Target, a bacterial DUF985 domain-containing protein: MMQDLIRQLDLRPHPEGGHYRETLRLPPGSDGRSRMTAILFLLGPGERSHWHRVDAAELWLWHAGAPLTLAIADEPPLRLGANVTAGERPQALVPADAWQAAWAEQGWALVSCVVAPGFDFAGFELAPPDWQPRG

Starting minibinder: QEKTPEELAKEYARLYMRLQNAEDKGDEDEQAEAAKDLIELAYEISKKGYRVRFEKKDGKPVFTVEKRQ

Structure prediction before any mutation:
Amino acid sequence: MMQDLIRQLDLRPHPEGGHYRETLRLPPGSDGRSRMTAILFLLGPGERSHWHRVDAAELWLWHAGAPLTLAIADEPPLRLGANVTAGERPQALVPADAWQAAWAEQGWALVSCVVAPGFDFAGFELAPPDWQPRG
Amino acid sequence: QEKTPEELAKEYARLYMRLQNAEDKGDEDEQAEAAKDLIELAYEISKKGYRVRFEKKDGKPVFTVEKRQ
């Protein structure tokens, strides 16, 4: 299943784990920064998006697979998924400058990550490997 | 031996410009390679207890690497 998704969606390996592809980059606005970017992101068991933050709001949208755990700052983690009556959310917003991490525990998960204004490495910070937010 | 914060900042800036050029040209393979290298360098910087700081001076990007607070 994952191998077919990687091939069909033309996903590339992410250095920290998982597979992704940028699918959208809107033209820049008056400040020279893209107005919005989107990626498809596929995480398998044991793979994660390590603690990081960006200087723009990021919307996570769950598409398929198992629920995905998303942690924002020091808040209790939430679960992205289709089972709304069980408390899963189909989408969740990470505010600009908030630390975030995500991981798949029960099986693979396919999501989109949309960043507005668009993702820029100038506003990106990756936490050290053993770092966690104060809780 | 060990890269200094100044050397790390210069390398980050170089990779950032490489990525910008690839995006301007629509070169998806080069975009992916530059992004990969930036993430790996960001990880190295973070492992040393540093962070990358960005600002614009006279419309130009300036990167510095400093100790994380």

Every structure and binding verdict here comes from computation, not from experiment.

## Mutant 1

How is predicted binding affected by p.Ala42Leu in the binder's second helix?

Prediction: Negatively. Ala42 rests against target Leu126, whereas leucine meets target Phe121 and Phe124. Binder Tyr43 gains a hydrogen bond to target Glu16, but binder Arg51 leaves target Glu125, suggesting that the extra bulk shifts the fit. The starting design remains the current lead.

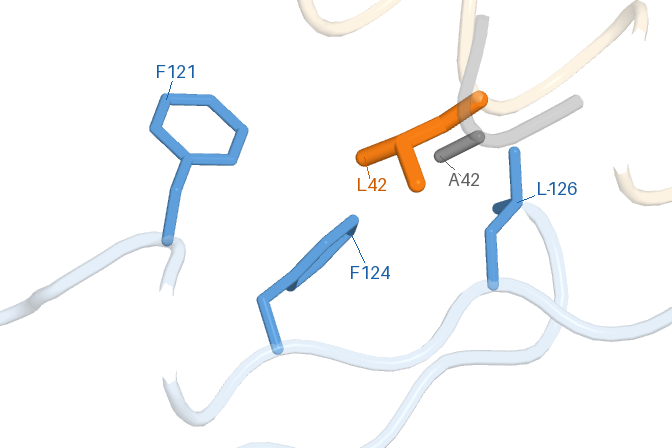
p.Ala42Leu with target Phe121, Phe124 and Leu126; close-ups show the old side chain gray, the new one orange and target residues blue. Throughout, dashed lines are the polar contacts of just the one model drawn; only those that persist from model to model count as bonds in the text.

## Mutant 2

If p.Asp29Gln were made in helix 2, would you expect a stronger or weaker binder?

Prediction: Weaker. The salt bridge to target Arg12 becomes a hydrogen bond. A neutral amide is probably a poorer partner for arginine than a carboxylate.

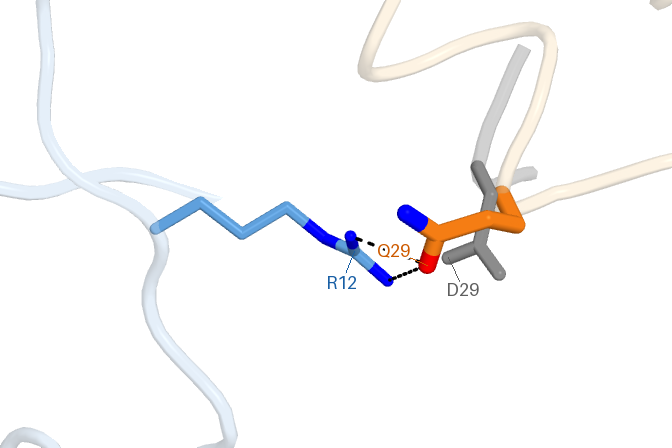
p.Asp29Gln beside target Arg12.

## Mutant 3

Does p.Arg68Leu, in the binder's terminal loop, improve modelled binding?

Prediction: No, it binds far worse. Leucine still touches target Pro128 but loses the salt bridge to target Glu125 and the hydrogen bond to the target's Leu126 backbone. Binder Ser46 also releases that backbone, so arginine may anchor a wider polar network.

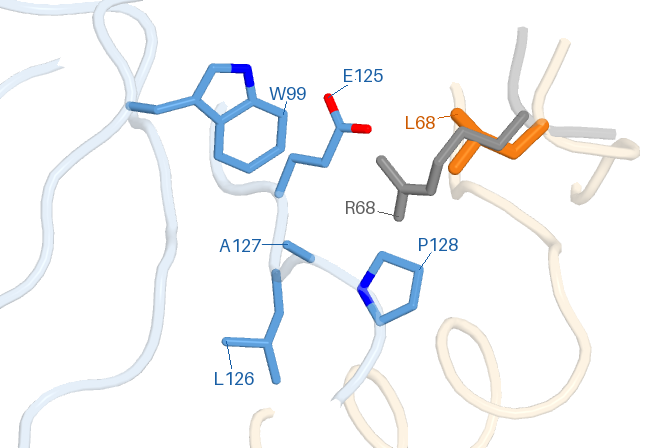
p.Arg68Leu with target Glu125, Leu126 and Pro128.

## Mutant 4

Is p.Tyr16Phe, in helix 1, predicted to bind more strongly or more weakly than the current lead?

Prediction: Far more weakly. Tyr16 lies against target Asp120, Phe121 and Ala122 and hydrogen-bonds to Asp120. The mutant cannot be placed reliably, but since only the hydroxyl is removed, that bond looks important.

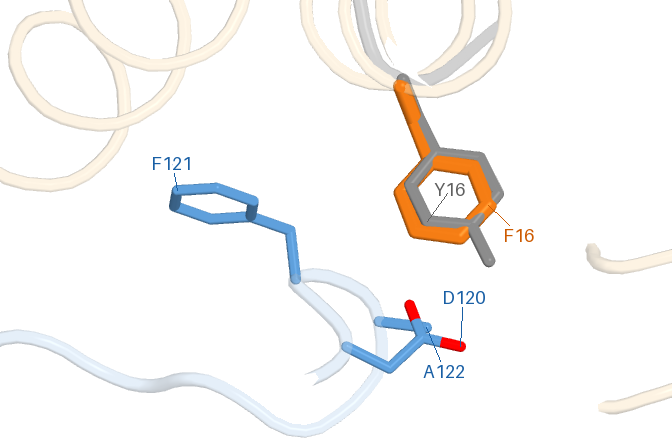
p.Tyr16Phe overlaid on the earlier design's pose, with target Asp120, Phe121 and Ala122.

## Mutant 5

What does p.Ser46Tyr in helix 2 do to predicted binding?

Prediction: It lowers it sharply. Serine hydrogen-bonds to the backbone of target Leu126, while the mutant has no dependable bound arrangement. A large ring probably cannot fit so near the target's main chain.

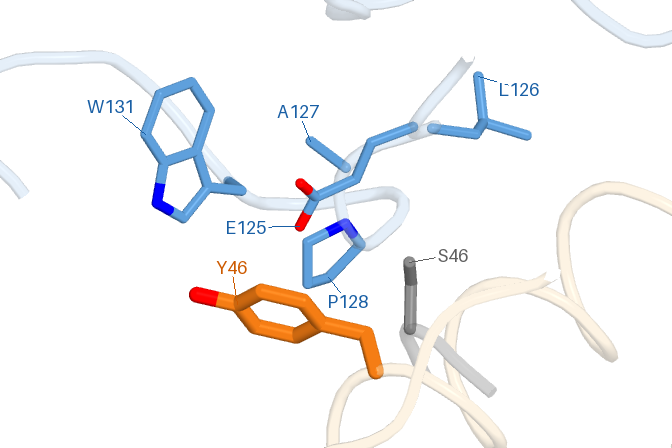
p.Ser46Tyr with target Leu126, Ala127 and Trp131.

## Mutant 6

With p.Glu28Met in helix 2, would you expect stronger or weaker binding?

Prediction: Much weaker. Glutamate only grazes target Arg12, and methionine settles against target Arg21. These contacts do not explain so large a drop.

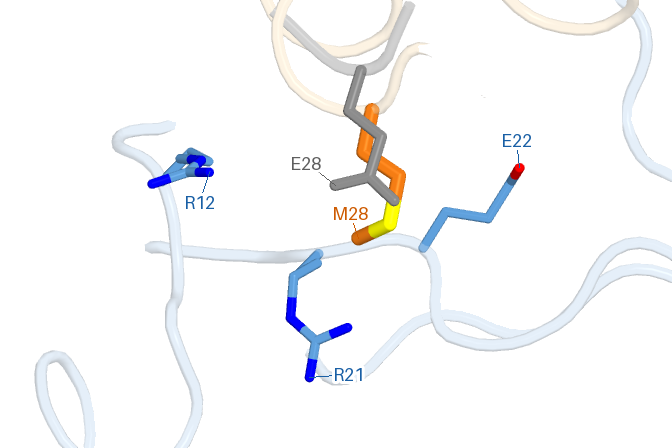
p.Glu28Met near target Arg12, Arg21 and Glu22.

## Mutant 7

Does p.Ala32Ile in helix 2 make the modelled binder hold its target better?

Prediction: No, it binds far worse. Alanine sits against target Arg12, and the mutant's placement is uncertain. The space may be too tight for a branched side chain.

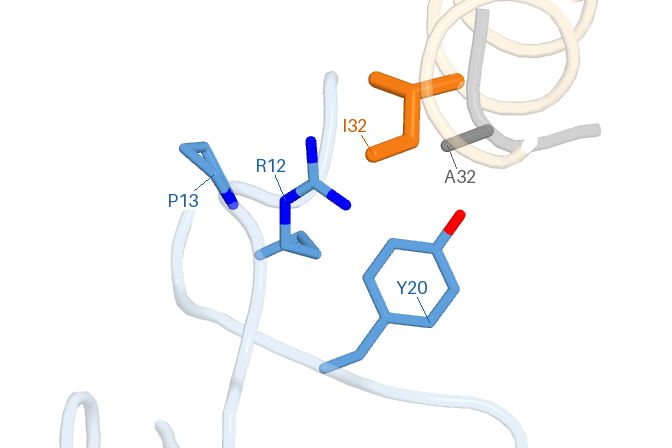
p.Ala32Ile with target Arg12, Pro13 and Tyr20.

## Mutant 8

Is p.Glu23Gln, in helix 1, a stronger or weaker predicted binder than the current lead?

Prediction: Stronger. Glutamine stays against target Arg25 but gives up the salt bridge, so contacts alone do not explain the gain. Perhaps an amide costs less to shield from water here. This mutant becomes the current lead.

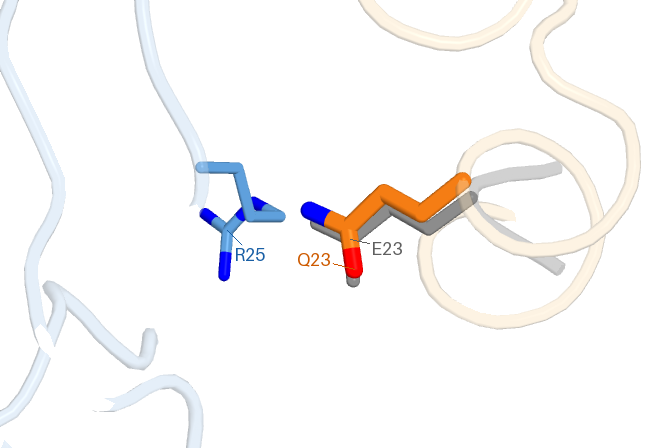
p.Glu23Gln beside target Arg25.

## Mutant 9

How does computed binding respond to p.Tyr43Met in helix 2?

Prediction: Positively. Tyrosine touches target Glu16, His50, Leu126 and Pro129; methionine keeps Glu16 and Leu126 and adds target Pro15. Binder Lys36 and Ala42 lose touch with target Pro15 and Leu126, respectively. A flexible, nonpolar chain may nevertheless fit this surface better. The change joins p.Glu23Gln in the current lead.

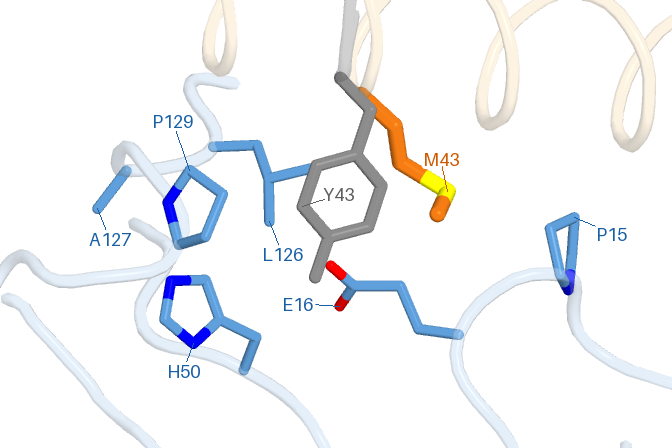
p.Tyr43Met with target Pro15, Glu16, His50, Leu126 and Pro129.

## Mutant 10

If p.Gln23Lys were made, would you expect a stronger or weaker binder?

Prediction: Weaker. Lysine still lies against target Arg25, but the positive charges probably repel. Helix 2 contacts also shift: target Pro15 trades binder Glu40 and Met43 for Lys36, binder Ala32 leaves target Arg12, and binder Glu28 nears the similarly charged target Asp10.

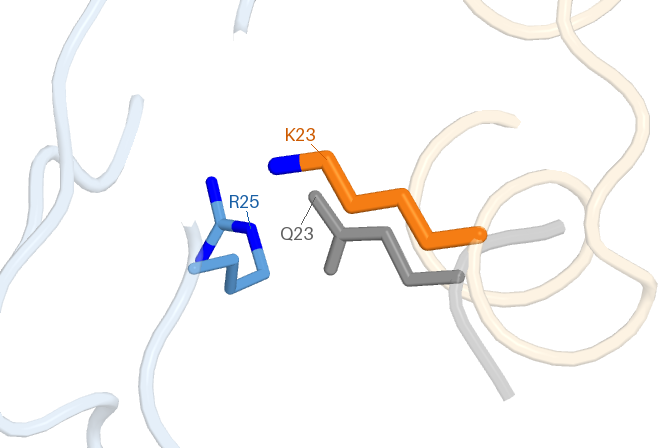
p.Gln23Lys beside target Arg25.

## Mutant 11

Does p.Arg68Lys in the terminal loop raise predicted affinity?

Prediction: No, it lowers it. Lysine preserves the salt bridge to target Glu125 but loses the backbone hydrogen bond at target Leu126 and the contact with target Pro128. Charge seems to be only part of what arginine supplies.

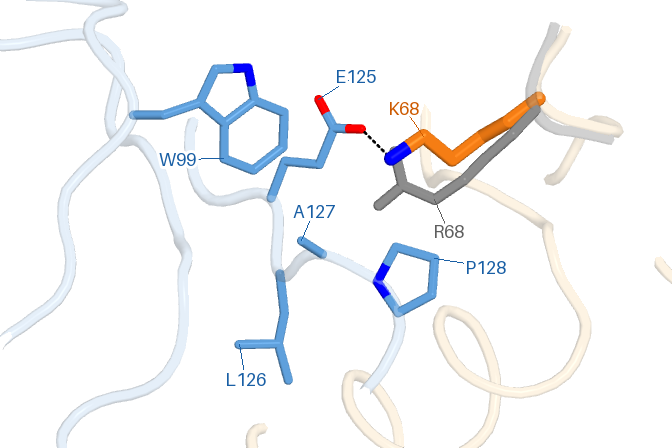
p.Arg68Lys with target Glu125, Leu126 and Pro128.

## Mutant 12

Is p.Glu40Leu, in helix 2, a stronger or weaker modelled binder than the current lead?

Prediction: Neither; they are about on par. Both side chains lean on target Pro15, and a more hydrophobic one apparently adds little. Glu40 stays.

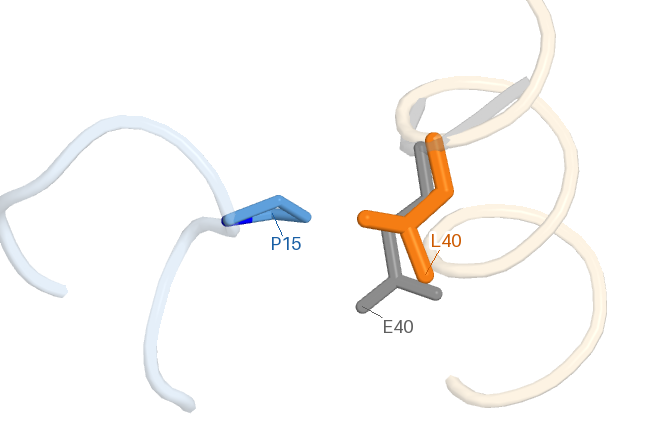
p.Glu40Leu beside target Pro15.

## Mutant 13

How is predicted binding affected by p.Glu40Arg?

Prediction: It isn't, really. The contact with target Pro15 survives the charge reversal, as is plausible for an uncharged partner. The change is not kept.

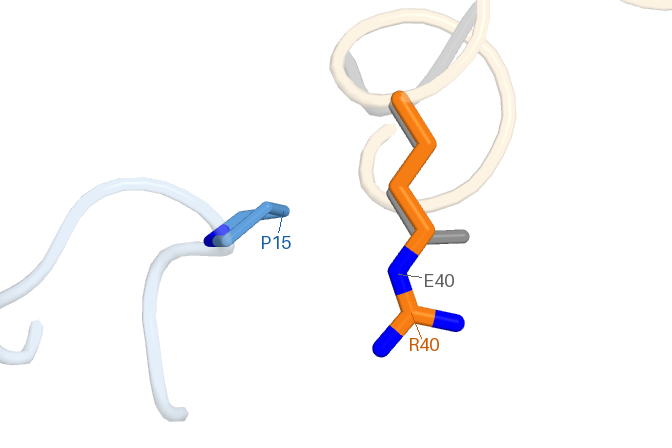
p.Glu40Arg beside target Pro15.

## Mutant 14

Would you expect p.Asp29Glu to give a stronger or weaker binder?

Prediction: Neither; it is comparable to before. The longer acid retains the salt bridge to target Arg12. Taken with p.Asp29Gln, this suggests that charge matters more than length. Asp29 stays.

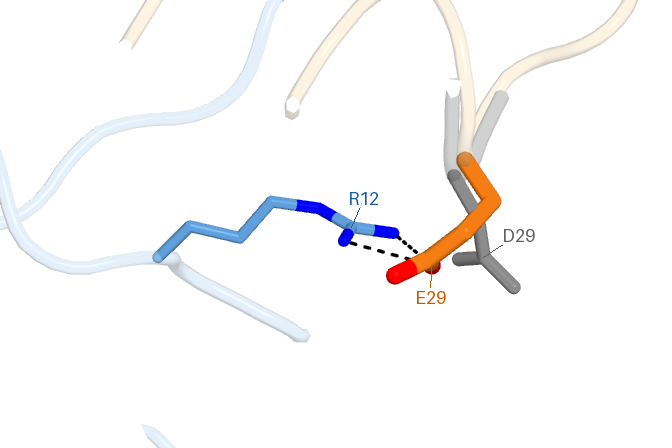
p.Asp29Glu beside target Arg12.

## Mutant 15

Does p.Gln23Phe improve computed binding?

Prediction: No, binding falls steeply. Glutamine rests on target Arg25, but no trustworthy complex emerges with phenylalanine. Although aromatic rings can stack on arginine, this site may not accommodate one.

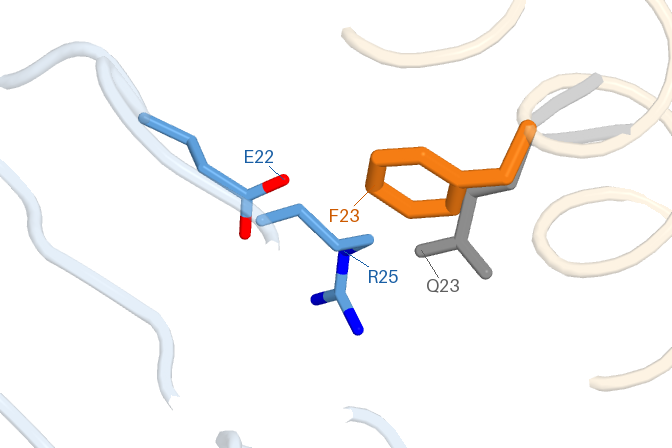
p.Gln23Phe overlaid on the earlier design's pose, with target Glu22 and Arg25.

## Mutant 16

Is p.Tyr12Trp, in helix 1, a stronger or weaker predicted binder than the current lead?

Prediction: Stronger. Tyrosine hydrogen-bonds to the backbone of target Phe121, whereas tryptophan presses against that residue, and binder Ala42 regains contact with target Leu126. The broader ring's packing probably outweighs the lost bond. The current lead takes on this change.

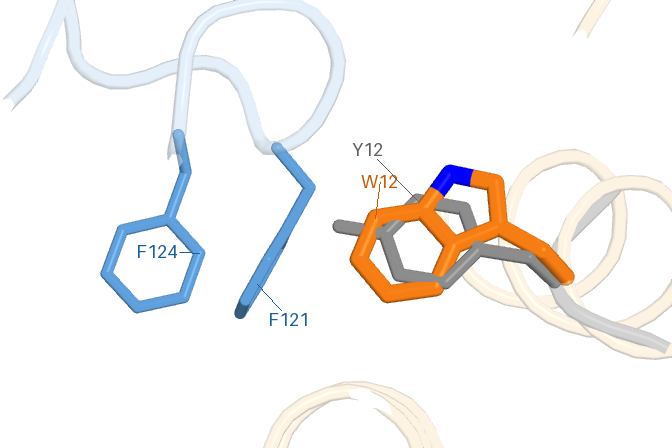
p.Tyr12Trp with target Phe121 and Phe124.

## Mutant 17

What effect does p.Arg51Ile, in strand 1, have on modelled binding?

Prediction: Essentially none. Isoleucine removes a positive charge near target Arg53 and touches target Glu125. Both look helpful, so the contacts leave the flat result unexplained. Arg51 stays.

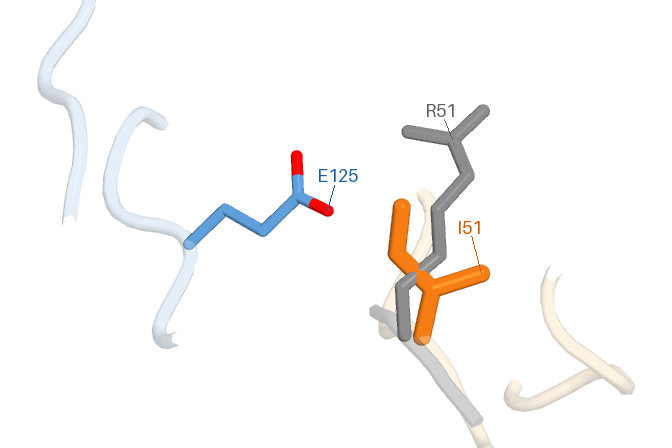
p.Arg51Ile beside target Glu125.

## Mutant 18

If p.Phe63Tyr were made in strand 2, would you expect stronger or weaker binding?

Prediction: Weaker. Phenylalanine meets target Ala122, while tyrosine finds no lasting partner on the target, although binder Lys36 returns to target Pro15. The hydroxyl may be unwelcome in this nonpolar spot.

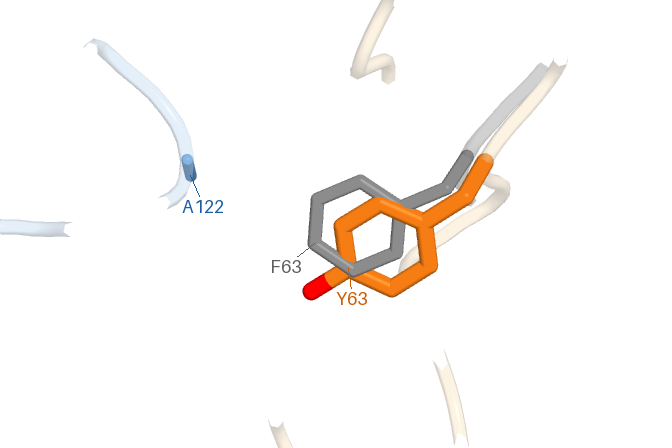
p.Phe63Tyr beside target Ala122.

## Mutant 19

Does p.Glu40Tyr increase predicted binding?

Prediction: No, binding stays about the same. Like every residue tried here, tyrosine touches target Pro15, and its ring brings no evident advantage. Glu40 is retained.

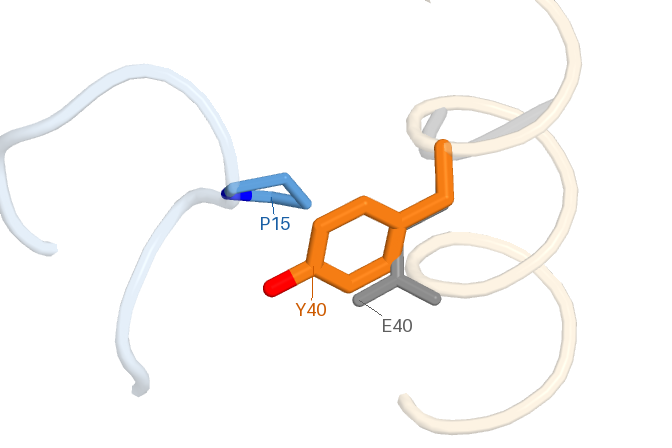
p.Glu40Tyr beside target Pro15.

## What this target wants

The best design carries p.Tyr12Trp/p.Glu23Gln/p.Tyr43Met and is predicted to bind far better than the start, with a confidently modelled interface.

Final sequence: QEKTPEELAKEWARLYMRLQNAQDKGDEDEQAEAAKDLIELAMEISKKGYRVRFEKKDGKPVFTVEKRQ

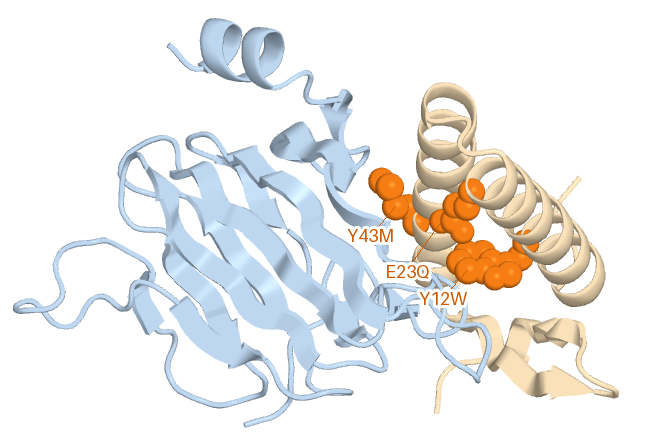
The final complex, with the target pale blue, the binder pale orange and the side chains of p.Tyr12Trp/p.Glu23Gln/p.Tyr43Met as orange spheres.

The predictions favor a largely nonpolar cradle for target Phe121, formed by binder Trp12, Tyr16, Leu19, Ala35, Leu38 and Ile39, though the last four are untested. Nearby, they favor binder Phe63 against target Ala122 and a flexible Met43 spanning target Pro15, Glu16 and Leu126.

The favored polar groups on the binder are the Tyr16 hydroxyl for target Asp120, an acid at 29 for target Arg12, neutral Gln23 for target Arg25, Arg68 for target Glu125, and a small Ser46 for the target backbone, which it bonds at Ala127 in the final model.

The predictions argue against added bulk at binder positions 32, 42 and 46, lysine or phenalanine at 23, methionine at 28, leucine or lysine at 68, and removing the hydroxyl at 16 or adding one at 63. Position 40 tolerates varied side chains and position 51 accepts isoleucine, with no predicted gain at either.